Nanobody design against a Micrococcaceae biotin/lipoyl-binding carrier protein

The site on this biotin/lipoyl-binding carrier protein from Micrococcaceae mixes many acidic side chains with a few lysines and exposed hydrophobic groups, spread over strands and loops. A binder has to cover the nonpolar surface without stranding the nearby charges away from water or a partner.

Target sequence: MAETIAADMGANVWKILVAPGDKVEEDDVFMILEAMKMEIPVTAEDSGTVLSIDVAEGDVVAPGQALIQFESE

Starting nanobody (VHH): EVQLQASGGGLVQPGGSLRLSCAASGIISNFEMTSWYRQAPGKQREVVATIFPDDGAKYQDSVEGRFTISRDMAKNTVYLQMNSLKPEDTAVYFCNAVILRRRWRRYWGQGTQVTVSS

The two are predicted to dock like this:
Amino acid sequence: MAETIAADMGANVWKILVAPGDKVEEDDVFMILEAMKMEIPVTAEDSGTVLSIDVAEGDVVAPGQALIQFESE
Amino acid sequence: EVQLQASGGGLVQPGGSLRLSCAASGIISNFEMTSWYRQAPGKQREVVATIFPDDGAKYQDSVEGRFTISRDMAKNTVYLQMNSLKPEDTAVYFCNAVILRRRWRRYWGQGTQVTVSS
């Protein structure tokens, strides 16, 4: 099932820890965002495959902005 | 498998101090960050302090100056020293770590209750 992982709030993209094609499991970390001076991991809720990454490290993102296209198993 | 064990909660009077501990059963030196979160009744879980591999630390504004996060690499343990405690610090505190196994993975410890009341 394809889905878009989106930002919940305005943030900076601090680190991207996956690449397109990566297979991940629940609780694996896609990236770490910085919001309100604190680093917040963005994690997989299900096993699946990273289809694409819509942002780059250093980007500023808005609430609702697409981060990752993900195909859950 | 990595497991995180949080401890050190309790009941204290306003102005008191507690030290929370988060002990890892695995290798903690291969981590990206370790954080303390808290959740008060009826509120969303929030991050209060984070420590990084270079011992740099960041704090939520409401606790900065009162809380200190630190670690003991030999014991694979991260501490949260909480001073000048206020009733609004009452919450269940959770430790959270991003640790490298096959991939970077987030781990949660079980919560430890902190209650600040007269």
């Amino acid at each position: 099932m394809a889905e878009t992982i989106a930002a919940d709030m305005g943030a900076n993209v601090w680190k991207i820890l996956v690449a397109p094609g990566d297979k991940v499991e629940e609780d694996d970390v896609f990236m770490i965002l910085e919001a309100m001076k604190m680093e917040i991991p963005v994690t997989a809720e299900d096993s699946g495959t990273v289809l694409s990454i819509d942002v780059a490290e250093g980007d500023v993102v808005a609430p609702g902005q697409a981060l990752i296209q993900f195909e859950s198993e | 498998e990595v497991q995180l064990q949080a401890s050190g909660g309790g009941l204290v009077q306003p102005g008191g101090s507690l030290r929370l501990s988060c002990a890892a059963s695995g290798i903690i030196s291969n981590f990206e960050m370790t954080s303390w979160y808290r959740q008060a009744p009826g509120k969303q879980r929030e991050v209060v302090a984070t420590i990084f591999p270079d011992d740099g630390a960041k704090y939520q504004d409401s606790v900065e100056g009162r809380f200190t996060i630190s670690r003991d690499m030999a014991k694979n343990t991260v501490y949260l020293q909480m001073n000048s405690l206020k009733p609004e610090d009452t919450a269940v505190y959770f430790c959270n770590a991003v640790i490298l196994r096959r991939r970077w993975r987030r781990y949660w410890g079980q919560g430890t209750q902190v209650t600040v009341s007269s």

Numbering is sequential along each chain, with no antibody scheme applied. All structures and outcomes here come from computational prediction, not measurement, and real binding may differ. Each candidate makes substitutions in the binder and is compared with the current lead, initially the starting nanobody.

The first candidate is R103→F in CDR3. The arginine lies against target D22 and D28, forming a salt bridge with D22 and a hydrogen bond to the backbone of target L17. Bearing this substitution, the binder is predicted to bind more strongly, and it becomes the current lead. Phenylalanine gives up the polar bonds but still rests against both aspartates, so covering this surface may matter more than pairing its charges.

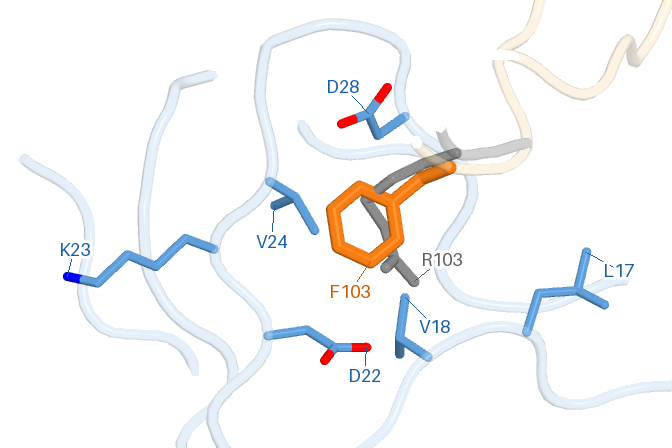
R103→F near target L17, D22 and D28, with the old side chain gray, the new one orange and target residues blue. The close-ups each come from a single predicted structure, whose polar contacts are dashed; the text follows the consensus of the predictions, so the two can differ.

Next, G56→R in CDR2 comes with R106→S in CDR3. G56 has no stable target contact, while R106 forms a salt bridge and a backbone hydrogen bond with target D27 and also touches and hydrogen-bonds to target T43. On a quick pass, the pair seems to help predicted binding, and both are carried forward. R56 makes no stable contact either, S106 keeps only the backbone bond, and binder K58 gains a hydrogen bond to the target K37 backbone. The long side chain at 106 appears dispensable, though neither substitution can be credited alone.

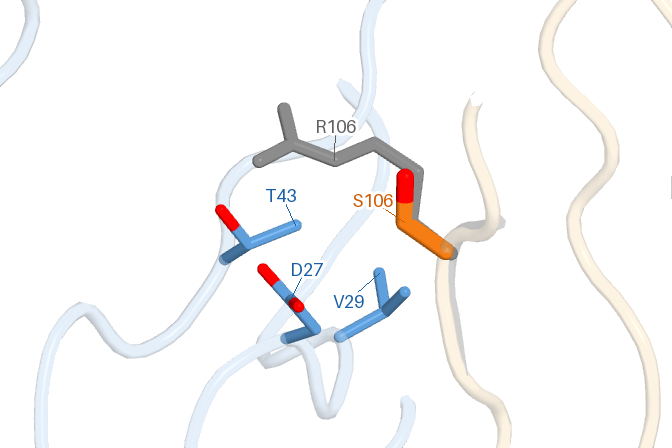
R106→S beside target D27, V29 and T43.

W104→V changes a CDR3 tryptophan that rests on target L17 and V29 and shares a backbone hydrogen bond with V29. For this variant, we'd expect binding to be much weaker than the current lead's, and it is set aside. The model cannot place the binder reliably. Lost hydrophobic bulk may be costly in these surroundings, but there are no contacts to check that against.

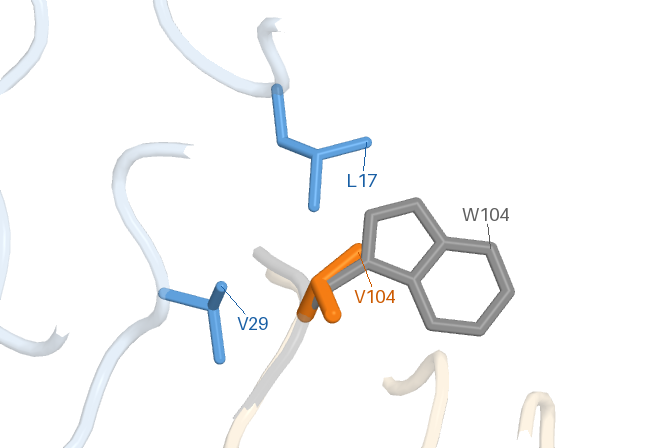
W104→V beside target L17 and V29.

Another candidate combines Y59→A in CDR2 with V98→D in CDR3. Y59 only grazes target K37 and M38, whereas V98 sits against target V29 and P41. Together the substitutions make the binder bind far worse in the prediction, and neither is kept. No dependable complex emerges. A carboxylate on a nonpolar patch of an acidic target is a plausible cause, although removing the tyrosine may contribute.

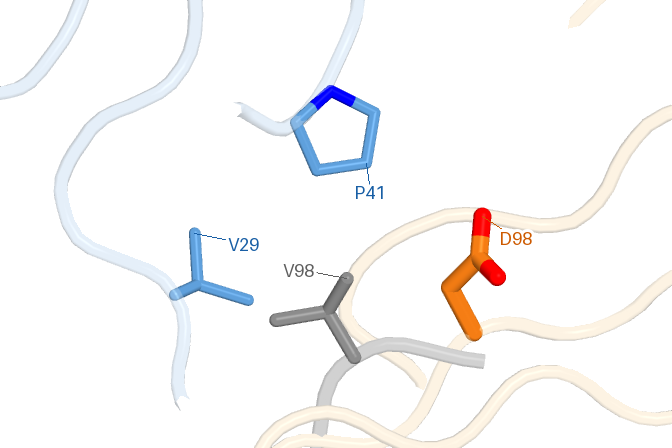
V98→D beside target V29 and P41.

T34→I in CDR1 is then tried with V98→L and W104→V. T34 has no lasting target contact, V98 touches target V29 and P41, and W104 covers target L17 and V29. With these substitutions, the binder is predicted to bind more strongly, and all three enter the current lead. L98 now meets target I32 and P41, V104 retains the tryptophan's partners and backbone bond, and I34 stays off the target. Binder R105 loses its packing against target D28. Since W104→V fares badly alone, its effect evidently depends on context: L98, I34 or both may let the loop settle around the smaller residue.

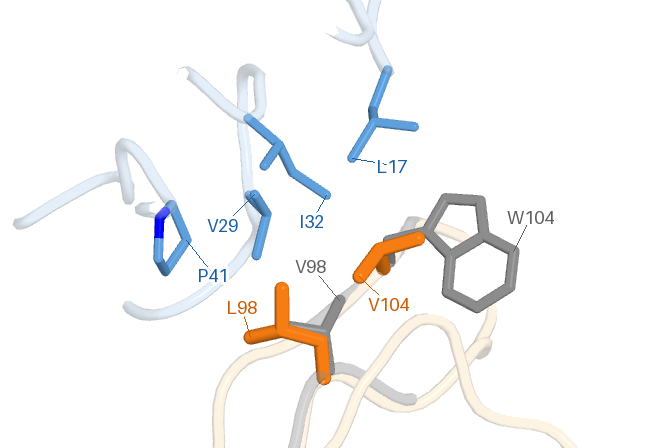
W104→V and V98→L with target L17, V29, I32 and P41.

R102→F replaces a CDR3 arginine that just brushes target K23 in the current lead. At first look, it seems to hurt predicted binding badly, and it is dropped. F102 finds no stable partner, binder M33 loses target I32, and binder F103 loses target K23. The arginine's slight contact hardly explains so large an effect; its charge may suit the acidic surroundings, or it may support the loop's shape.

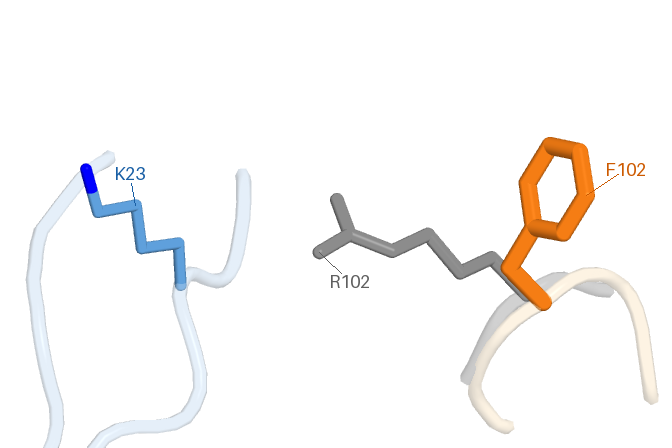
R102→F near target K23.

The next candidate carries Y59→M, F103→D and R105→N. Y59 lightly touches target K37 and M38, and F103 spans target D22, K23, V24 and D28. R105, in CDR3, forms salt bridges with target E25 and D28 and lies along target D27. We'd expect binding far weaker than the current lead's, so the lead stands. The model finds no convincing arrangement. Adding a negative charge and removing a positive one beside this acidic cluster is probably unfavorable, though the effects cannot be separated.

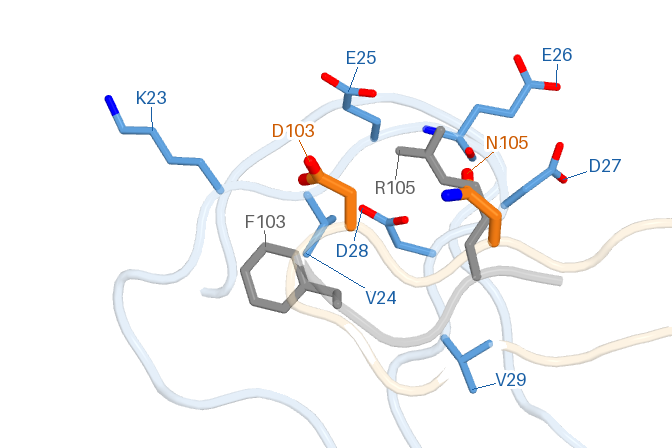
F103→D and R105→N, laid onto the earlier design's pose, near target K23, E25, D27 and D28.

K58→H, R102→L and F103→V come together. K58, in CDR2, forms salt bridges with target E34 and E39, bonds to the target K37 backbone and lies against target M38 and E39. R102 skims target K23, and F103 covers target D22 to V24 and D28. The set makes the modelled binding much worse and is discarded. The binder's placement is uncertain. A shorter, mostly neutral histidine is unlikely to replace the lysine's network, but the other substitutions could also be responsible.

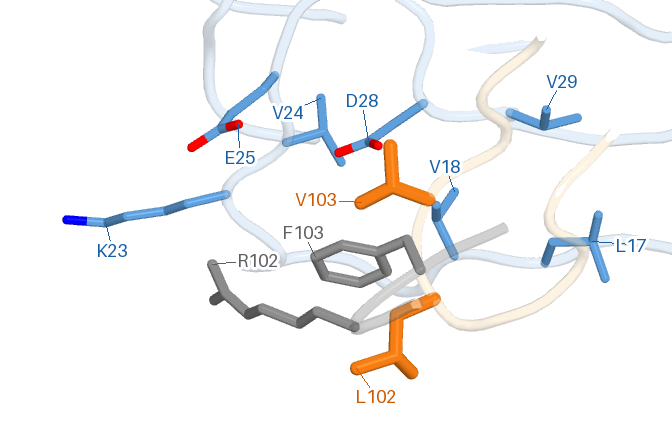
F103→V and R102→L, laid onto the earlier design's pose, near target K23, V24 and D28.

V104→S alters the valine that sits on target L17 and V29 and bonds to the V29 backbone. Bearing serine here, the binder is predicted to bind far less strongly, and valine stays. The backbone bond survives, but the side-chain packing disappears, and binder E32 loses target K15 and I32. New contacts from binder L100 to target W14 and I32, and from binder R102 to target D22, do not compensate. This patch seems to need nonpolar cover as well as backbone pairing.

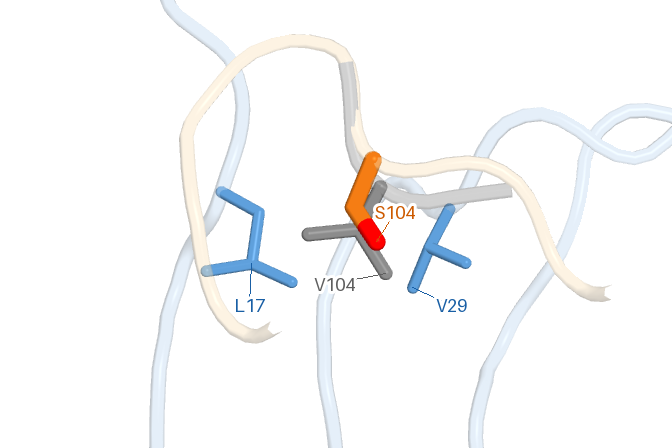
V104→S beside target L17 and V29.

V104→F puts an aromatic ring in place of the same valine, against target L17 and V29. A quick assessment finds it neutral for predicted binding, and the current lead is unchanged. Phenylalanine keeps both partners and the backbone bond. In this background, extra hydrophobic bulk apparently fits without adding anything.

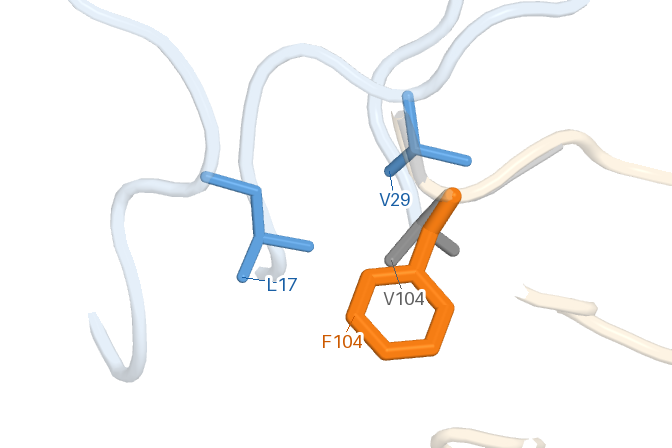
V104→F beside target L17 and V29.

F52→P in CDR2 is combined with V104→I and R105→N. F52 lies against target W14 and E39, V104 against target L17 and V29, and R105 pairs with target E25 and D28. For this variant, expected binding is much weaker than the current lead's, and it goes no further. No trustworthy binding geometry is found. Isoleucine is a mild change, so suspicion falls on the lost salt bridges and on proline, which removes an aromatic contact and constrains the backbone.

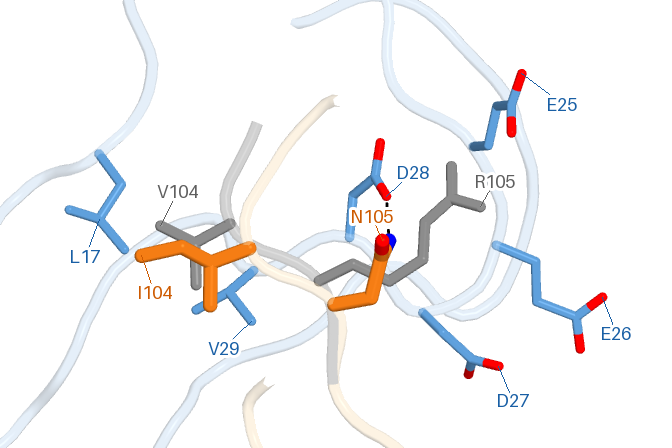
R105→N and V104→I near target L17, E25, D28 and V29.

F103→L exchanges the ring covering target D22, K23, V24 and D28 for an aliphatic side chain. It leaves the binder's predicted binding about the same, and the current lead keeps phenylalanine. Leucine touches only target V24 and D28, while binder R102 gains a salt bridge with D28. Aromaticity does not seem essential here, though the new bridge may offset some lost contact.

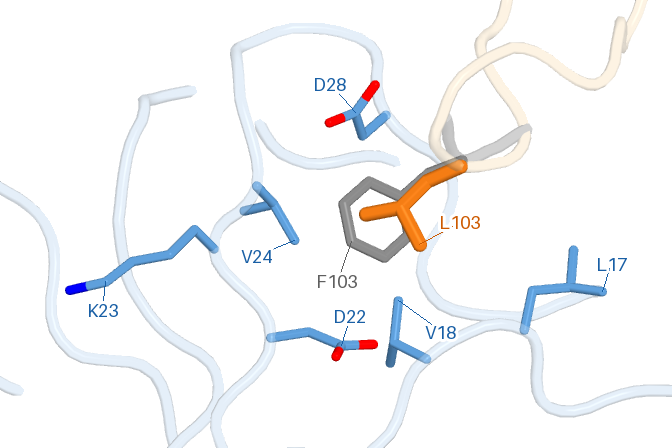
F103→L near target D22, K23, V24 and D28.

Y59→M is next paired with F103→I. The tyrosine has only glancing contact with target K37 and M38, and the phenylalanine lies across target D22 to V24 and D28. With both substitutions, the binder is predicted to bind with roughly unchanged strength, and neither is adopted. M59 makes a backbone hydrogen bond to target K37, and I103 touches target D22, V24 and D28. This tolerance suggests that the earlier candidate containing Y59→M suffers mainly from F103→D, R105→N or both.

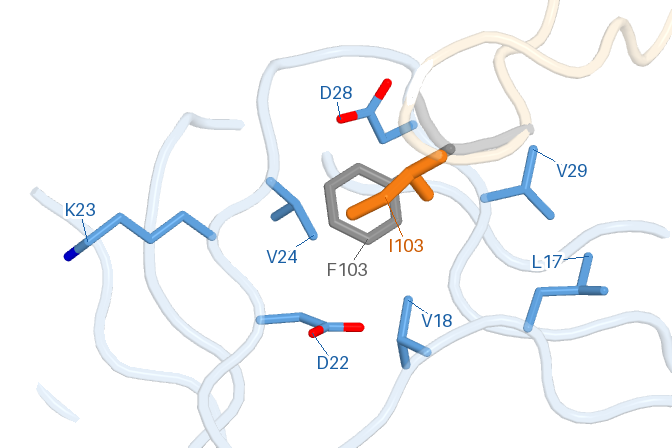
F103→I near target D22, V24 and D28.

S106→Y replaces a serine whose only contact is its backbone hydrogen bond with target D27. On a quick pass, it seems to hurt predicted binding severely, so serine remains. The model no longer settles on a reliable complex. Arginine fits here in earlier designs, so size alone is an incomplete explanation; a rigid ring may be harder to accommodate.

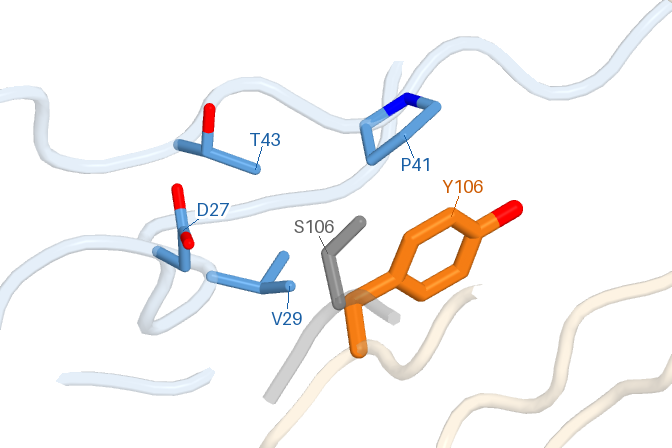
S106→Y near target D27, V29, P41 and T43.

Another candidate joins M33→A in CDR1 with L98→F and F103→I. M33 contacts target I32, E39 and P41, L98 shares I32 and P41, and F103 covers target D22 to V24 and D28. We'd expect far weaker binding than the current lead's, and the candidate is not kept. Its position on the target is unresolved. As I103 is tolerated alongside M59, the likelier problem is the reshaped packing around target I32 and P41, where alanine could leave a gap that phenylalanine cannot fill.

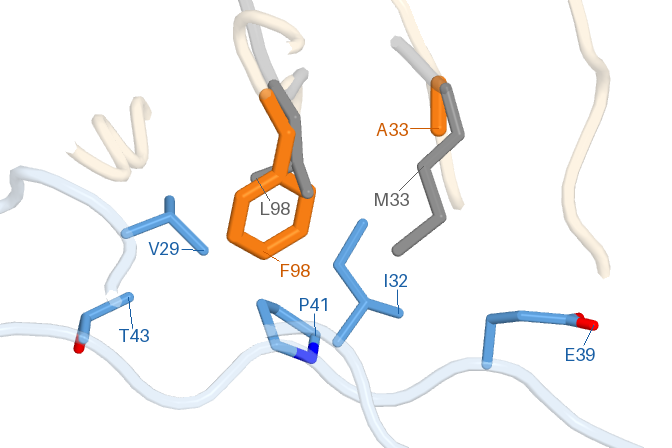
L98→F and M33→A, laid onto the earlier design's pose, near target I32, E39 and P41.

F103→N, V104→L and R105→K change consecutive CDR3 residues. These respectively cover target D22 to V24 and D28, rest on target L17 and V29, and form salt bridges with target E25 and D28. The combination makes the binder bind much worse in the model and is left behind. N103 hydrogen-bonds to target D28 and the K23 backbone but covers less surface, L104 keeps the valine's contacts, and K105 loses the D28 bridge. Binder E32 and M33 both lose target I32. The new polar bonds apparently fail to offset these losses.

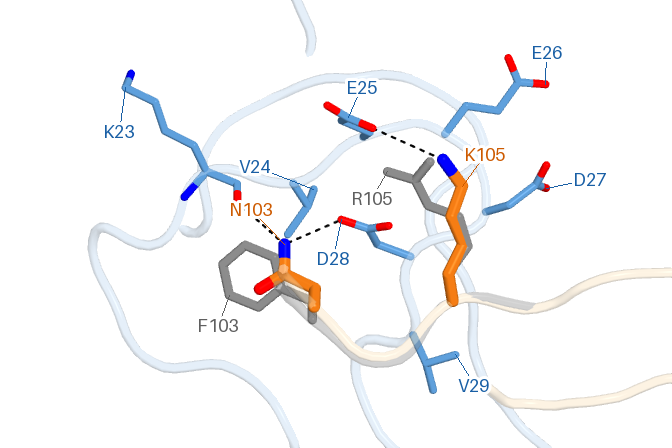
R105→K and F103→N near target K23, E25, D27 and D28.

L98→I accompanies F103→Y. The leucine touches target I32 and P41, and the phenylalanine touches target D22, K23, V24 and D28. Bearing this pair, the binder is predicted to bind far less strongly, and the current lead holds. I98 contacts target V29 and P41, as the original valine does, and Y103 retains only the aspartates. Binder R105 regains packing against target D28, but binder E32 loses packing against target K15 and I32. Isoleucine's shorter reach or tyrosine's hydroxyl could each disturb the fit.

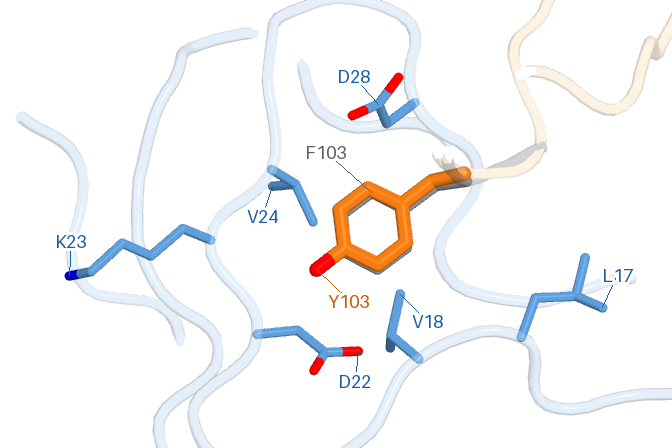
F103→Y near target D22, K23, V24 and D28.

M33→L replaces the methionine lying across target I32, E39 and P41. At first look, it seems very damaging to predicted binding, and methionine is retained. Leucine reaches only I32. Binder E32 also loses target I32, binder K58 its bond to target K37, and binder F103 its contact with target K23. Methionine's long, flexible, unbranched chain probably fits in a way that leucine cannot copy.

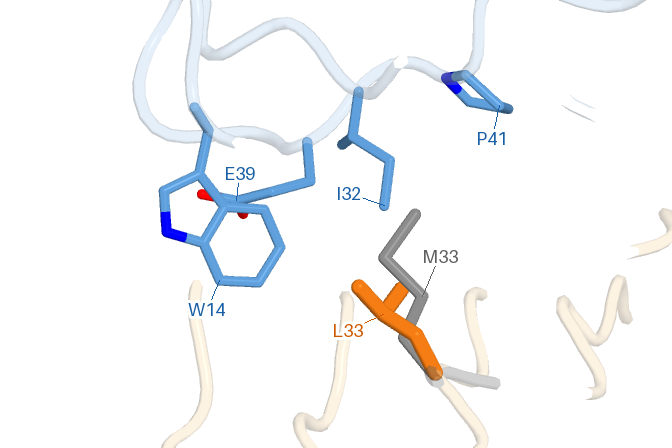
M33→L near target I32, E39 and P41.

F52→Y, Y59→W and S106→L are tried together. F52 rests against target W14 and E39, Y59 grazes target K37 and M38, and S106 bonds to the target D27 backbone. Expected binding is much weaker than the current lead's, and none is carried forward. Y52 keeps W14 and trades packing against E39 for a hydrogen bond, W59 remains peripheral, and L106 keeps the backbone bond and adds target T43. Meanwhile, binder E32 loses packing against target K15 and I32, and binder M33 loses I32. The local gains may come with a poorer overall fit, but no single cause is isolated.

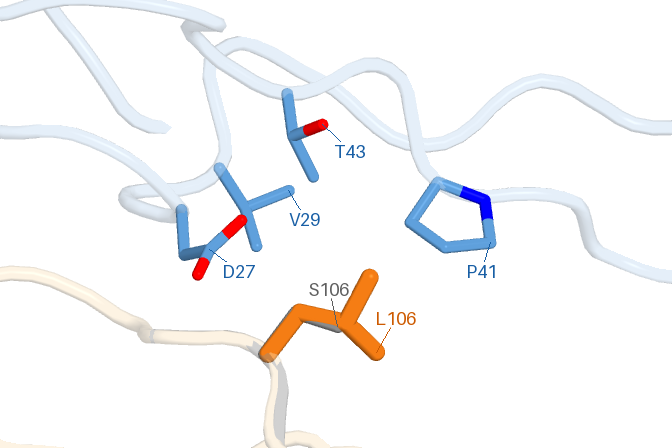
S106→L near target D27 and T43.

The best design overall carries T34→I, G56→R, V98→L, R103→F, W104→V and R106→S. It is predicted to bind far better than the starting nanobody, with a confidently modelled interface.

Final sequence: EVQLQASGGGLVQPGGSLRLSCAASGIISNFEMISWYRQAPGKQREVVATIFPDDRAKYQDSVEGRFTISRDMAKNTVYLQMNSLKPEDTAVYFCNALILRRFVRSYWGQGTQVTVSS

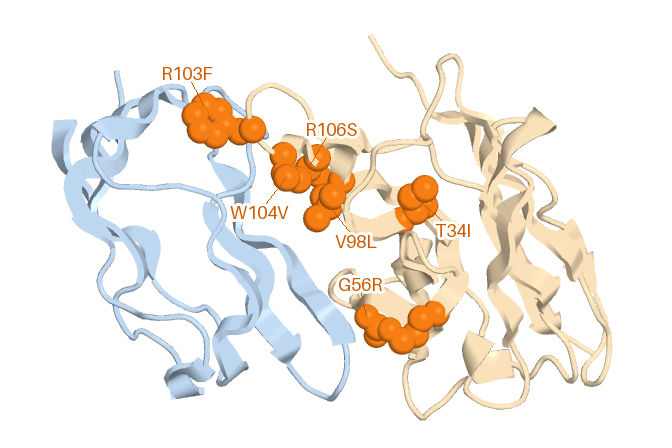
The whole final complex, with the target pale blue, the binder pale orange and side chains that differ from the start as orange spheres.

Against this target, the predictions favor well-fitted hydrophobic contacts flanked by complementary charges. Binder M33 and L98 cover target I32 and P41, and F52 meets target W14. Position 103 favors a nonpolar side chain over target V24 and D28, with leucine, and apparently isoleucine, comparable to phenylalanine. Position 104 needs hydrophobic cover for target L17 and V29; valine and phenylalanine both serve once I34 and L98 are present. The backbones at 104 and 106 pair with target V29 and D27, and serine suffices at 106.

The favored design also keeps binder K58 against target E34 and E39, and binder R105 against target E25 and D28, though neither is tested alone. Binder E32 pairs with target K15, and framework residues D61 and E64 with target K37. The predictions argue most directly against leucine at 33, phenylalanine at 102, serine at 104 and tyrosine at 106. Less directly, since the evidence comes from combined substitutions, they argue against acidic residues at 98 or 103 and against removing the positive charges at 58 and 105.